# Side-chain changes in a minibinder against a polymer-forming cytoskeletal protein

The target was a polymer-forming cytoskeletal protein from a Planctomycetaceae bacterium, or possibly one domain of it. The site comprised several strands, their adjoining loops and a helical stretch near the N-terminus.

Target sequence: MNSPLEICEERALLSGFAIYPQPAQVAVETPSKNEEVSVAGVPPADFSGTWKLATSEGLVNADIGQDGKKLEIVLNHDGTILPATGKVKGVTFKARIKTEILGYKVRGKIKSELTGPVTMVGNIVVTAQGAIPKIETPFTGVRV

Starting binder: NKIRRIYKKHSRKFGRKHLRKVRKLQRKYPEGSDEFYDEFFESYEEEREKFLREYMREARRELRRRGLLDD

In silico complex, binder last:
Amino acid sequence: MNSPLEICEERALLSGFAIYPQPAQVAVETPSKNEEVSVAGVPPADFSGTWKLATSEGLVNADIGQDGKKLEIVLNHDGTILPATGKVKGVTFKARIKTEILGYKVRGKIKSELTGPVTMVGNIVVTAQGAIPKIETPFTGVRV
Amino acid sequence: NKIRRIYKKHSRKFGRKHLRKVRKLQRKYPEGSDEFYDEFFESYEEEREKFLREYMREARRELRRRGLLDD
């Protein structure tokens, strides 16, 4: 069984997305699907919906709202909320995390490619100046 | 900073291994089927457990070498 001491060591080595202490969770409703369709040539890939991202830091929930090429993303990792915005180009998107949690400036980048009807692959980089070093993790995600 | 490089190395290995398994699942099951999701998460848990074990072993060895952790 994990003792408190063993858990503390593991958390110190692995806590990339958790900013301590965690604030009360904010319930954020995002559109699960963008109902408007752009008619400007080839339509961008559809990333909208609720995703589970399988990362080295654990599962990250991602709620993605999409309006044409524009993405609004709300990441949730064990209660820590990271909003991101981004753009779709073809079957890929790039997004940026720029927020502040408990006084720490949090910055990050997400890059992903749609690889199937309910799958995507990508990479997340996050840093919180003064709180955590840069964490980089690949992911494969599924839309649920 | 060497701990960060150790993390990155093992994280990338985790990503490649899980993605390889997911590609096999995509050929075996319809995406979105219950079987696809079950195997996706089961294989994720297996690969992440390997990641944690391998990363922690190497990271602890480095901390011991620097005198920051007991034998």
């Amino acid at each position: 069984m994990n003792s408190p001491l063993e858990i503390c060591e593991e958390r110190a080595l692995l806590s990339g997305f958790a900013i301590y202490p965690q604030p009360a969770q904010v319930a954020v409703e995002t559109p699960s699907k963008n109902e408007e369709v752009s008619v400007a040539g080839v339509p961008p890939a559809d990333f909208s919906g609720t995703w589970k991202l399988a990362t080295s830091e654990g599962l990250v929930n991602a709620d993605i709202g999409q309006d044409g090429k524009k993405l609004e993303i709300v990441l949730n990792h064990d209660g820590t909320i990271l909003p991101a915005t981004g753009k779709v180009k073809g079957v890929t998107f790039k997004a940026r995390i720029k927020t502040e949690i408990l006084g720490y400036k949090v910055r990050g980048k997400i890059k992903s490619e749609l690889t199937g009807p309910v799958t995507m692959v990508g990479n997340i980089v996050v840093t919180a100046q003064g709180a955590i070093p840069k964490i980089e993790t690949p992911f494969t995600g599924v839309r649920v | 900073n060497k701990i960060r490089r150790i993390y990155k190395k093992h994280s990338r290995k985790f990503g490649r291994k899980h993605l390889r398994k997911v590609r096999k699942l995509q050929r075996k099951y319809p995406e979105g089927s219950d079987e696809f999701y079950d195997e996706f998460f089961e294989s994720y848990e297996e690969e992440r457990e390997k990641f944690l074990r391998e990363y922690m072993r190497e990271a602890r060895r480095e901390l011991r070498r620097r005198g920051l952790l007991d034998d």

The binder had 71 residues and two helices. Its Phe36, Tyr37, Phe40, Phe41 and Tyr44 covered a largely nonpolar patch around target Ala54, Leu59 and Val142, while its connecting loop met target Gly116 to Thr119.

All structures and effects described here were computed predictions, not measurements. Each design was made from, and compared with, the best one so far, called the reference.

## Design 1

For the variant combining arginine 4 to glutamine, tyrosine 37 to asparagine and tyrosine 44 to phenylalanine, predicted binding deteriorated. Gln4 picked up target Pro133, but Asn37 lost the tyrosine's packing against target Val142 and its hydrogen bond to the Arg143 backbone. Phe44 kept the ring contacts but, lacking a hydroxyl, gave up hydrogen bonds to the backbone of target Thr55, Gly58 and Leu59. Either loss could have contributed, and the changes were dropped.

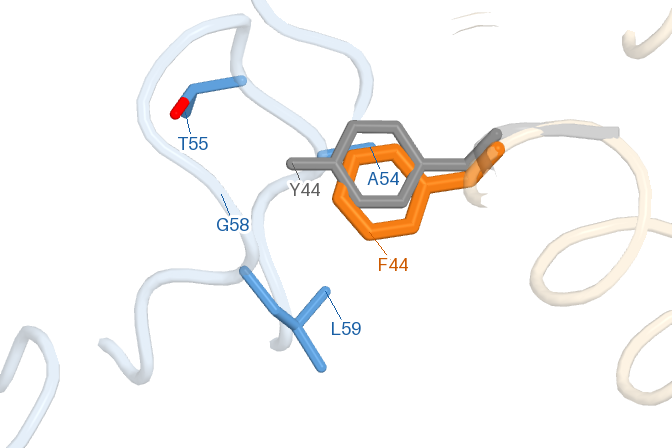
Tyrosine 44 (gray) to phenylalanine (orange), with target Ala54, Thr55, Gly58 and Leu59 in blue. Here and below, any dashes link polar atoms that lie close in one sampled model; a bond that most other predictions lack is treated as absent in the text.

## Design 2

According to the structural model, tyrosine 44 to histidine increased binding. Histidine still lay against target Ala54, Gly58 and Leu59, keeping only the backbone hydrogen bond to Thr55. The binder shifted, bringing its Tyr37 onto target Val144 and its Phe40 onto target Gly141. The smaller ring may have let the helix settle more favorably. This became the reference.

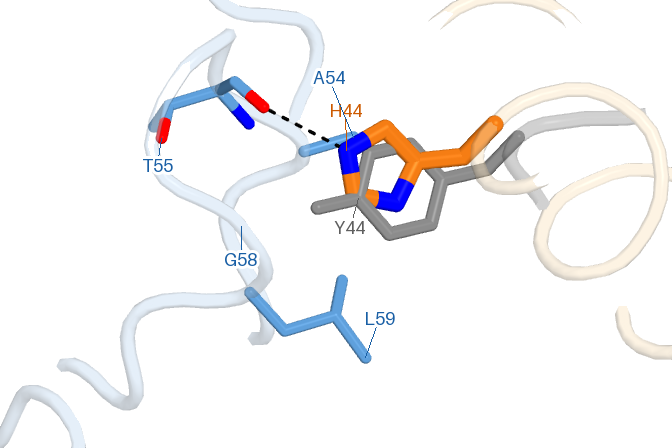
Tyrosine 44 to histidine, with target Ala54, Thr55, Gly58 and Leu59.

## Design 3

In this model, serine 11 to methionine, arginine 12 to tyrosine and leucine 68 to aspartate appeared to leave the binder better at binding. Met11 traded serine's hydrogen bonds to target Ser56 and Glu136 for packing against Glu136 and Pro138. Tyr12 covered that same pair, which arginine had only grazed, and hydrogen-bonded to Glu136. Asp68 hardly reached the target. Burying the nonpolar proline ring plausibly helped, though no change was isolated. All three were carried forward.

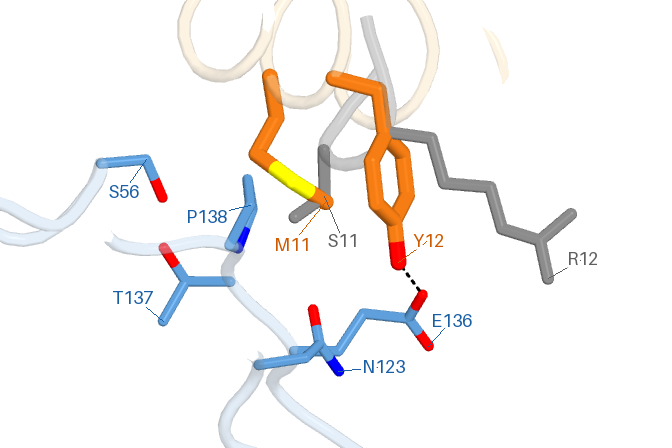
Serine 11 to methionine and arginine 12 to tyrosine, with target Ser56, Glu136 and Pro138.

## Design 4

Histidine 44 to glutamate appeared to impair predicted binding severely. Glutamate still touched target Ala54 and Leu59 but lost Gly58 and the Thr55 hydrogen bond, and binder Arg48 lost its bond to the target Ser56 backbone. A carboxylate probably suited this nonpolar spot less than a ring did. His44 stayed.

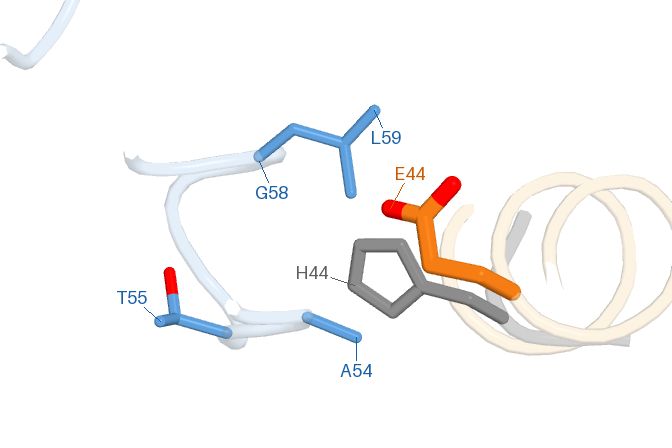
Histidine 44 to glutamate, with target Ala54, Thr55, Gly58 and Leu59.

## Design 5

With histidine 18 to threonine, phenylalanine 41 to leucine and leucine 69 to lysine, predicted binding deteriorated sharply, and the binder could not be placed reliably. Of these residues, only Phe41 had been well engaged, against target Lys52, Leu59 and Val142. Losing its broad ring was the likeliest cause, though unproven. The reference stood.

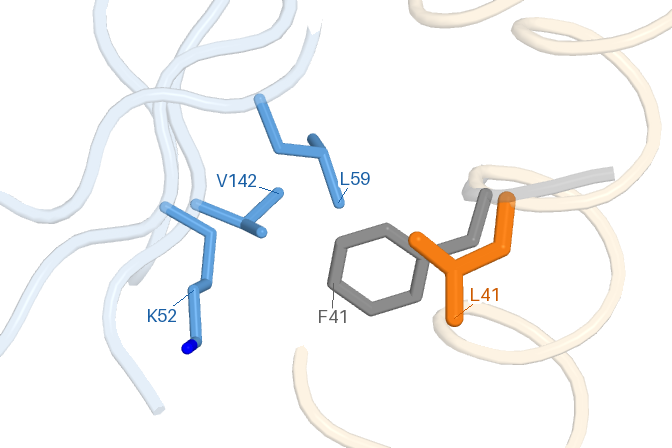
Phenylalanine 41 to leucine, overlaid on the reference pose, with target Lys52, Leu59 and Val142.

## Design 6

According to the model, lysine 8 to glutamate, glycine 15 to alanine and histidine 18 to phenylalanine increased binding. Ala15 set a methyl against target Pro138, and Phe18 rested on target Ala54 and Thr140, firming up previously marginal contacts. Alanine also generally favors helices more than glycine does. Glu8 gave up lysine's salt bridge to target Glu136, a loss the added packing may have outweighed. The combination became the reference.

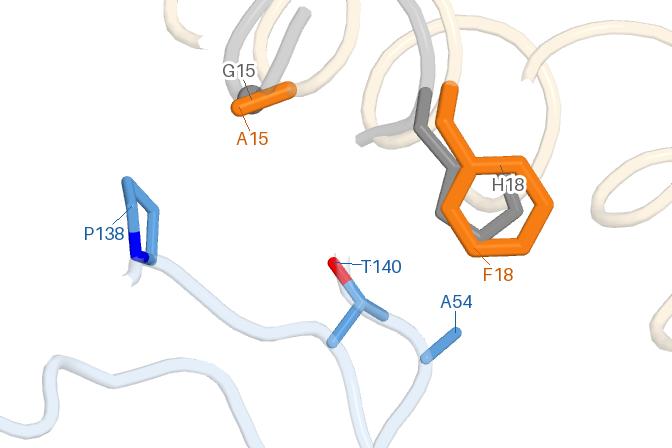
Histidine 18 to phenylalanine and glycine 15 to alanine, with target Ala54, Pro138 and Thr140.

## Design 7

In this model, asparagine 1 to glycine left the binder no better or worse at binding. A hydrogen bond to target Glu10 disappeared, while binder Tyr55 gained one to the target Pro4 backbone. A bond at a flexible chain end may have been worth little. Asn1 was retained.

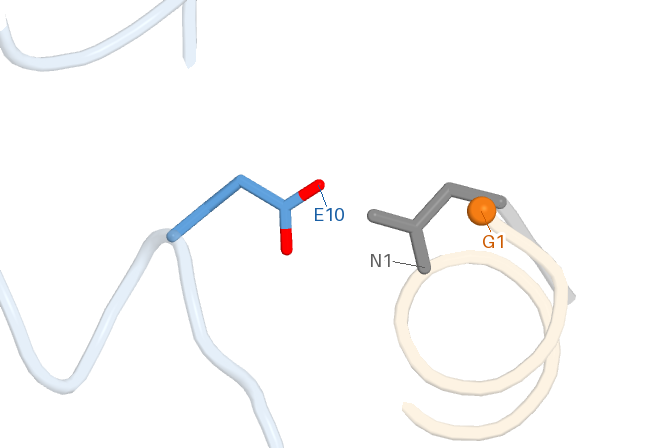
Asparagine 1 to glycine, with target Glu10.

## Design 8

Phenylalanine 36 to leucine appeared to impair modelled binding greatly, leaving no dependable pose. The ring had spanned target Thr119 and Val142. Since leucine is also hydrophobic, this single change suggested that the ring's size or flatness mattered. Phe36 stayed.

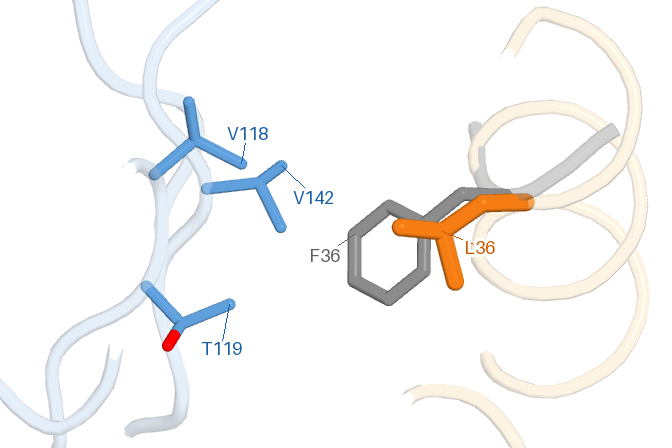
Phenylalanine 36 to leucine, overlaid on the reference pose, with target Val118, Thr119 and Val142.

## Design 9

For glutamate 8 to tyrosine, phenylalanine 18 to leucine and phenylalanine 36 to asparagine together, predicted binding fell steeply. No trustworthy complex emerged. Glu8 had been peripheral, but the two rings had covered target Ala54, Thr140, Thr119 and Val142. Given design 8, removing Phe36 may have been enough. Nothing was kept.

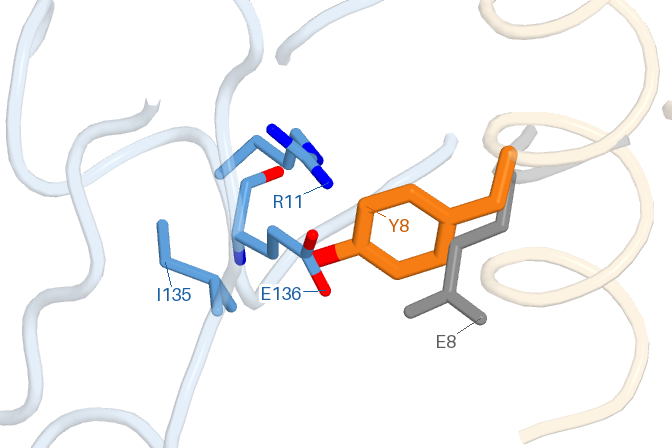
Glutamate 8 to tyrosine, overlaid on the reference pose, with target Arg11, Ile135 and Glu136.

## Design 10

According to the model, isoleucine 3 to lysine, glutamine 26 to serine and phenylalanine 51 to tyrosine greatly decreased binding. The original residues had, respectively, touched target Ile7, hydrogen-bonded to target Thr119 and leaned on target Ser56. Serine may have been too short for that bond, but the uncertain pose left the cause open. The set was discarded.

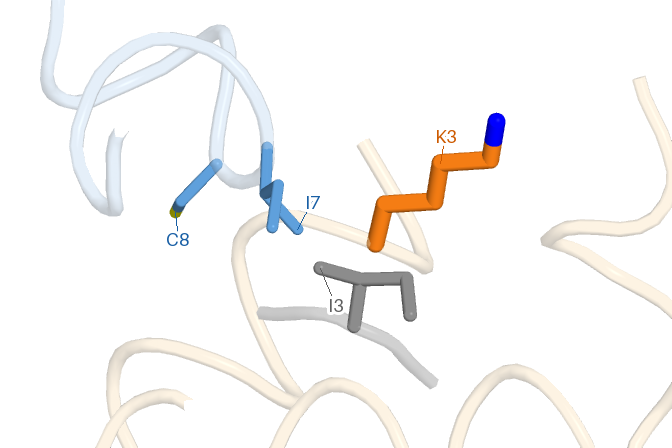
Isoleucine 3 to lysine, overlaid on the reference pose, with target Ile7 and Cys8.

## Design 11

In this model, arginine 4 to glutamine, phenylalanine 18 to histidine and histidine 44 to phenylalanine left binding about the same. Gln4 lost a hydrogen bond to the target Lys134 backbone and His18 sat more loosely, while binder Gln26 gained a bond to the target Thr115 backbone. Phe44 preserved the ring packing without bonding to target Thr55, suggesting that the ring mattered more than the bond.

Tolerance of Gln4 and Phe44 here also cast suspicion on Asn37 in design 1, although the backgrounds differed. The reference was unchanged.

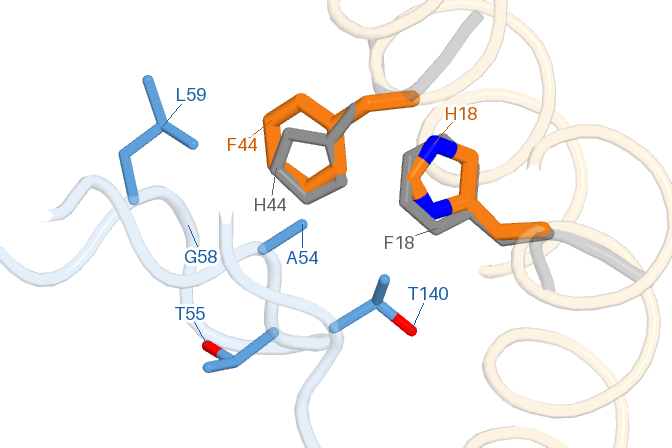
Histidine 44 to phenylalanine and phenylalanine 18 to histidine, with target Ala54, Thr55, Leu59 and Thr140.

## Design 12

Glutamine 26 to serine, histidine 44 to threonine and alanine 59 to valine appeared to impair predicted binding severely, and placement became unreliable. Ala59 had only brushed target Ile7. Removing the ring beside target Leu59 or shortening the partner of target Thr119 seemed likelier causes, but they could not be separated. The changes were dropped.

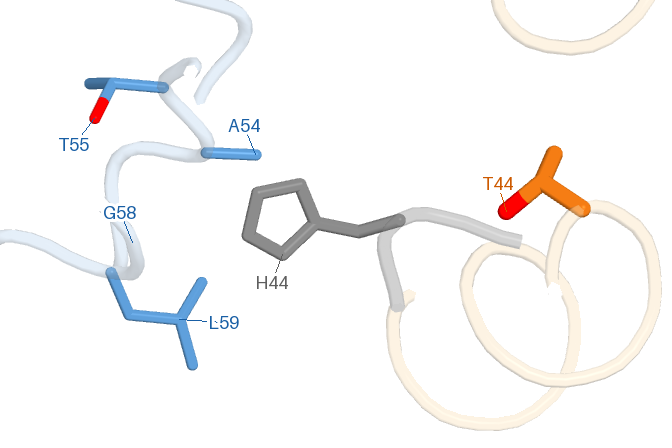
Histidine 44 to threonine, overlaid on the reference pose, with target Ala54, Thr55, Gly58 and Leu59.

## Design 13

With leucine 19 to phenylalanine, glutamate 31 to tyrosine and phenylalanine 51 to histidine, computed binding deteriorated sharply, with no credible pose. Glu31 had hydrogen-bonded to target Thr119 and the Val118 backbone, an arrangement a bulky tyrosine might not reproduce. Disturbing Leu19 against target Val121, or Phe51 against target Ser56, could also have mattered. The reference stood.

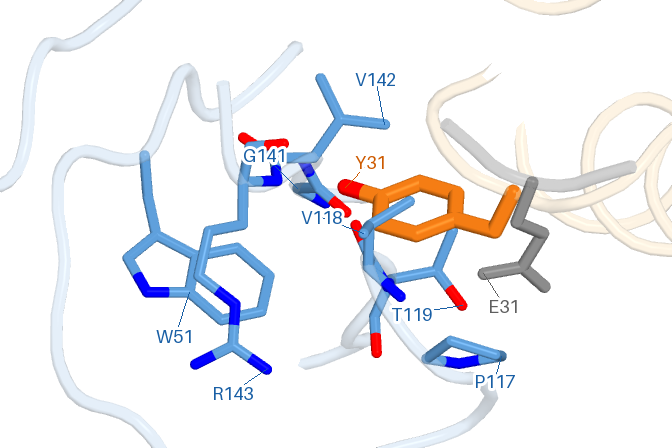
Glutamate 31 to tyrosine, overlaid on the reference pose, with target Pro117, Val118 and Thr119.

## Design 14

According to the model, methionine 56 to glutamine left binding essentially unaffected. Methionine had rested on target Pro4 and Ile7, whereas the polar glutamine only skimmed target Leu5. That packing apparently contributed little. Met56 was retained.

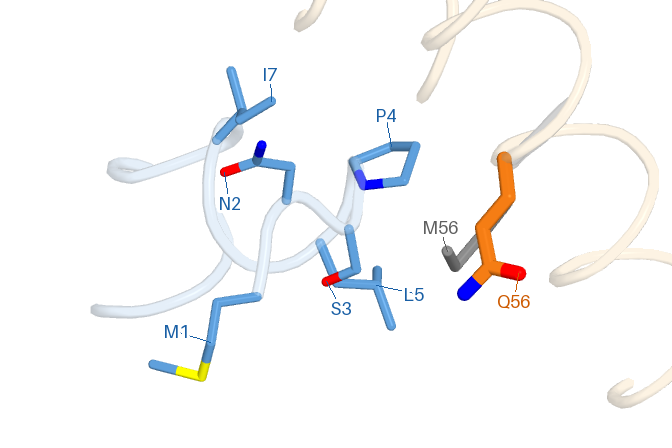
Methionine 56 to glutamine, with target Pro4, Leu5 and Ile7.

## Design 15

In this model, asparagine 1 to histidine, tyrosine 37 to aspartate and arginine 48 to tyrosine left the binder far worse at binding, and its position unresolved. Tyr37 had lain along target Val142 to Val144, and Arg48 along target Ser56 to Gly58, each hydrogen-bonding to the backbone. Since position 1 had tolerated glycine, these two were the stronger suspects. Nothing was carried forward.

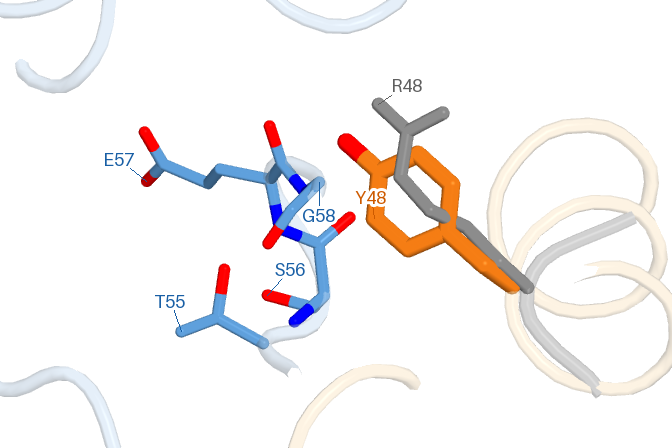
Arginine 48 to tyrosine, overlaid on the reference pose, with target Ser56, Glu57 and Gly58.

## Design 16

Isoleucine 3 to valine appeared to have no effect on predicted binding. Valine kept the contact with target Ile7 and added Cys8, so the smaller branched side chain seemed an adequate substitute. Ile3 stayed.

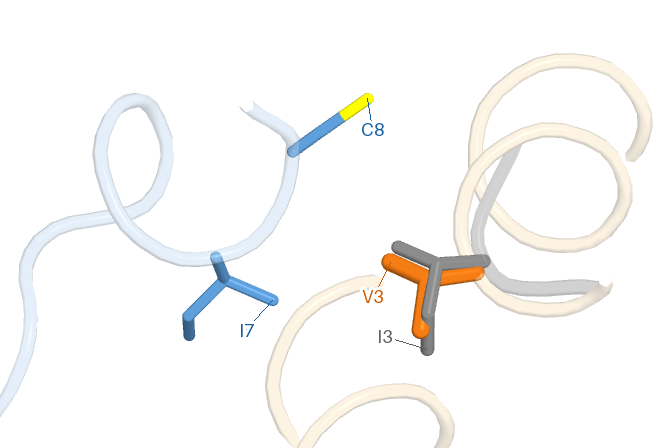
Isoleucine 3 to valine, with target Ile7 and Cys8.

## Design 17

For the methionine 56 to leucine variant, predicted binding persisted about unchanged. Leucine held target Pro4 but lost Ile7. As with glutamine, the result pointed to a permissive position. The reference kept methionine.

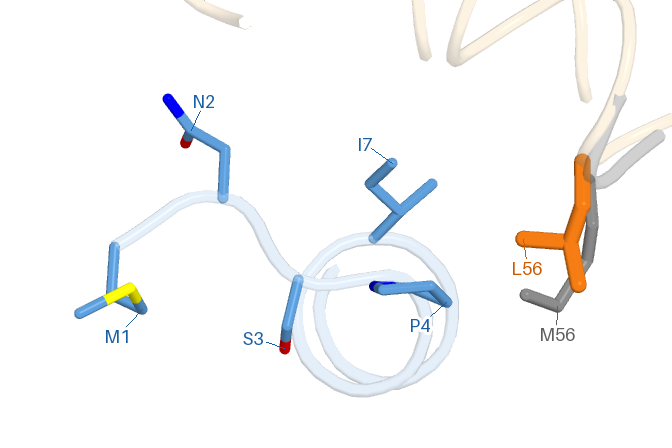
Methionine 56 to leucine, with target Pro4 and Ile7.

## Design 18

According to the model, glutamate 31 to leucine decreased binding. Glutamate had fitted along target Gly116 to Thr119, hydrogen-bonding to Val118 and Thr119, whereas leucine touched only Pro117. Its side chain cannot accept hydrogen bonds, which probably explained the decline. Glu31 stayed.

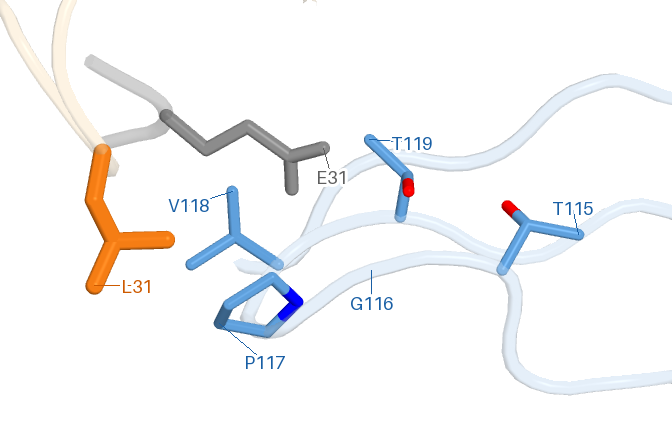
Glutamate 31 to leucine, with target Gly116, Pro117, Val118 and Thr119.

## Design 19

In this model, tyrosine 12 to threonine, glutamate 31 to alanine and leucine 63 to phenylalanine left the binder much worse at binding, without a convincing pose. Ala31 removed the carboxylate that had held target Val118 and Thr119, and Thr12 removed the ring over target Pro138. These losses may have compounded, though added bulk at the peripheral position 63 could not be excluded. The set was discarded.

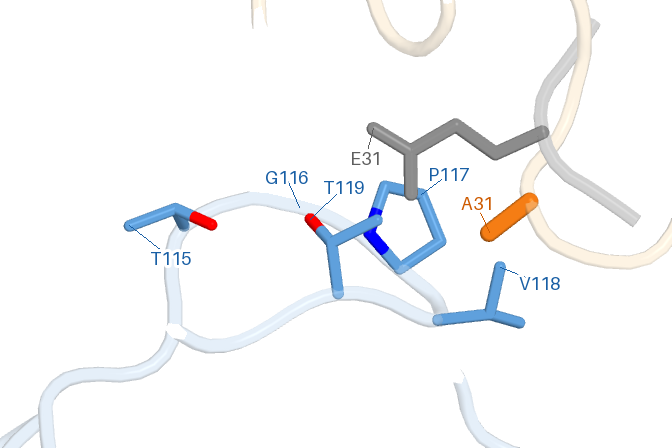
Glutamate 31 to alanine, overlaid on the reference pose, with target Pro117, Val118 and Thr119.

## The resulting binder

Design 6 was the best overall, with a confidently modelled interface and far better predicted binding than the start. It carried the new residues Glu8, Met11, Tyr12, Ala15, Phe18, His44 and Asp68.

Final sequence: NKIRRIYEKHMYKFARKFLRKVRKLQRKYPEGSDEFYDEFFESHEEEREKFLREYMREARRELRRRGDLDD

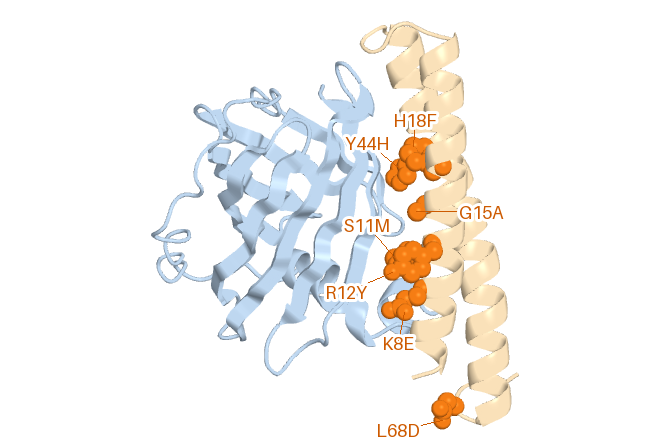
The final complex, with the target pale blue, the binder pale orange and side chains differing from the start as orange spheres.

## What the target wants from a binder

The predictions favored an aromatic face against the target's strands, edged by hydrogen bonds. Single changes gave the clearest evidence, supporting phenylalanine at binder position 36 over target Thr119 and Val142, a compact ring at 44 beside target Ala54 and Leu59, and glutamate at 31 to bond with target Val118 and Thr119. At 44, histidine outranked tyrosine, and phenylalanine was tolerated in one combination.

Grouped changes gave weaker support for packing around target Pro138 and Thr140 from binder Met11, Tyr12, Ala15 and Phe18, and for keeping binder Gln26, Tyr37, Phe41 and Arg48. Binder positions 1, 3 and 56, facing the target's N-terminal stretch, accepted the single changes tried without benefit.

The predictions argued against a negative charge at 44, an aliphatic replacement for the ring at 36, and a nonpolar side chain at 31.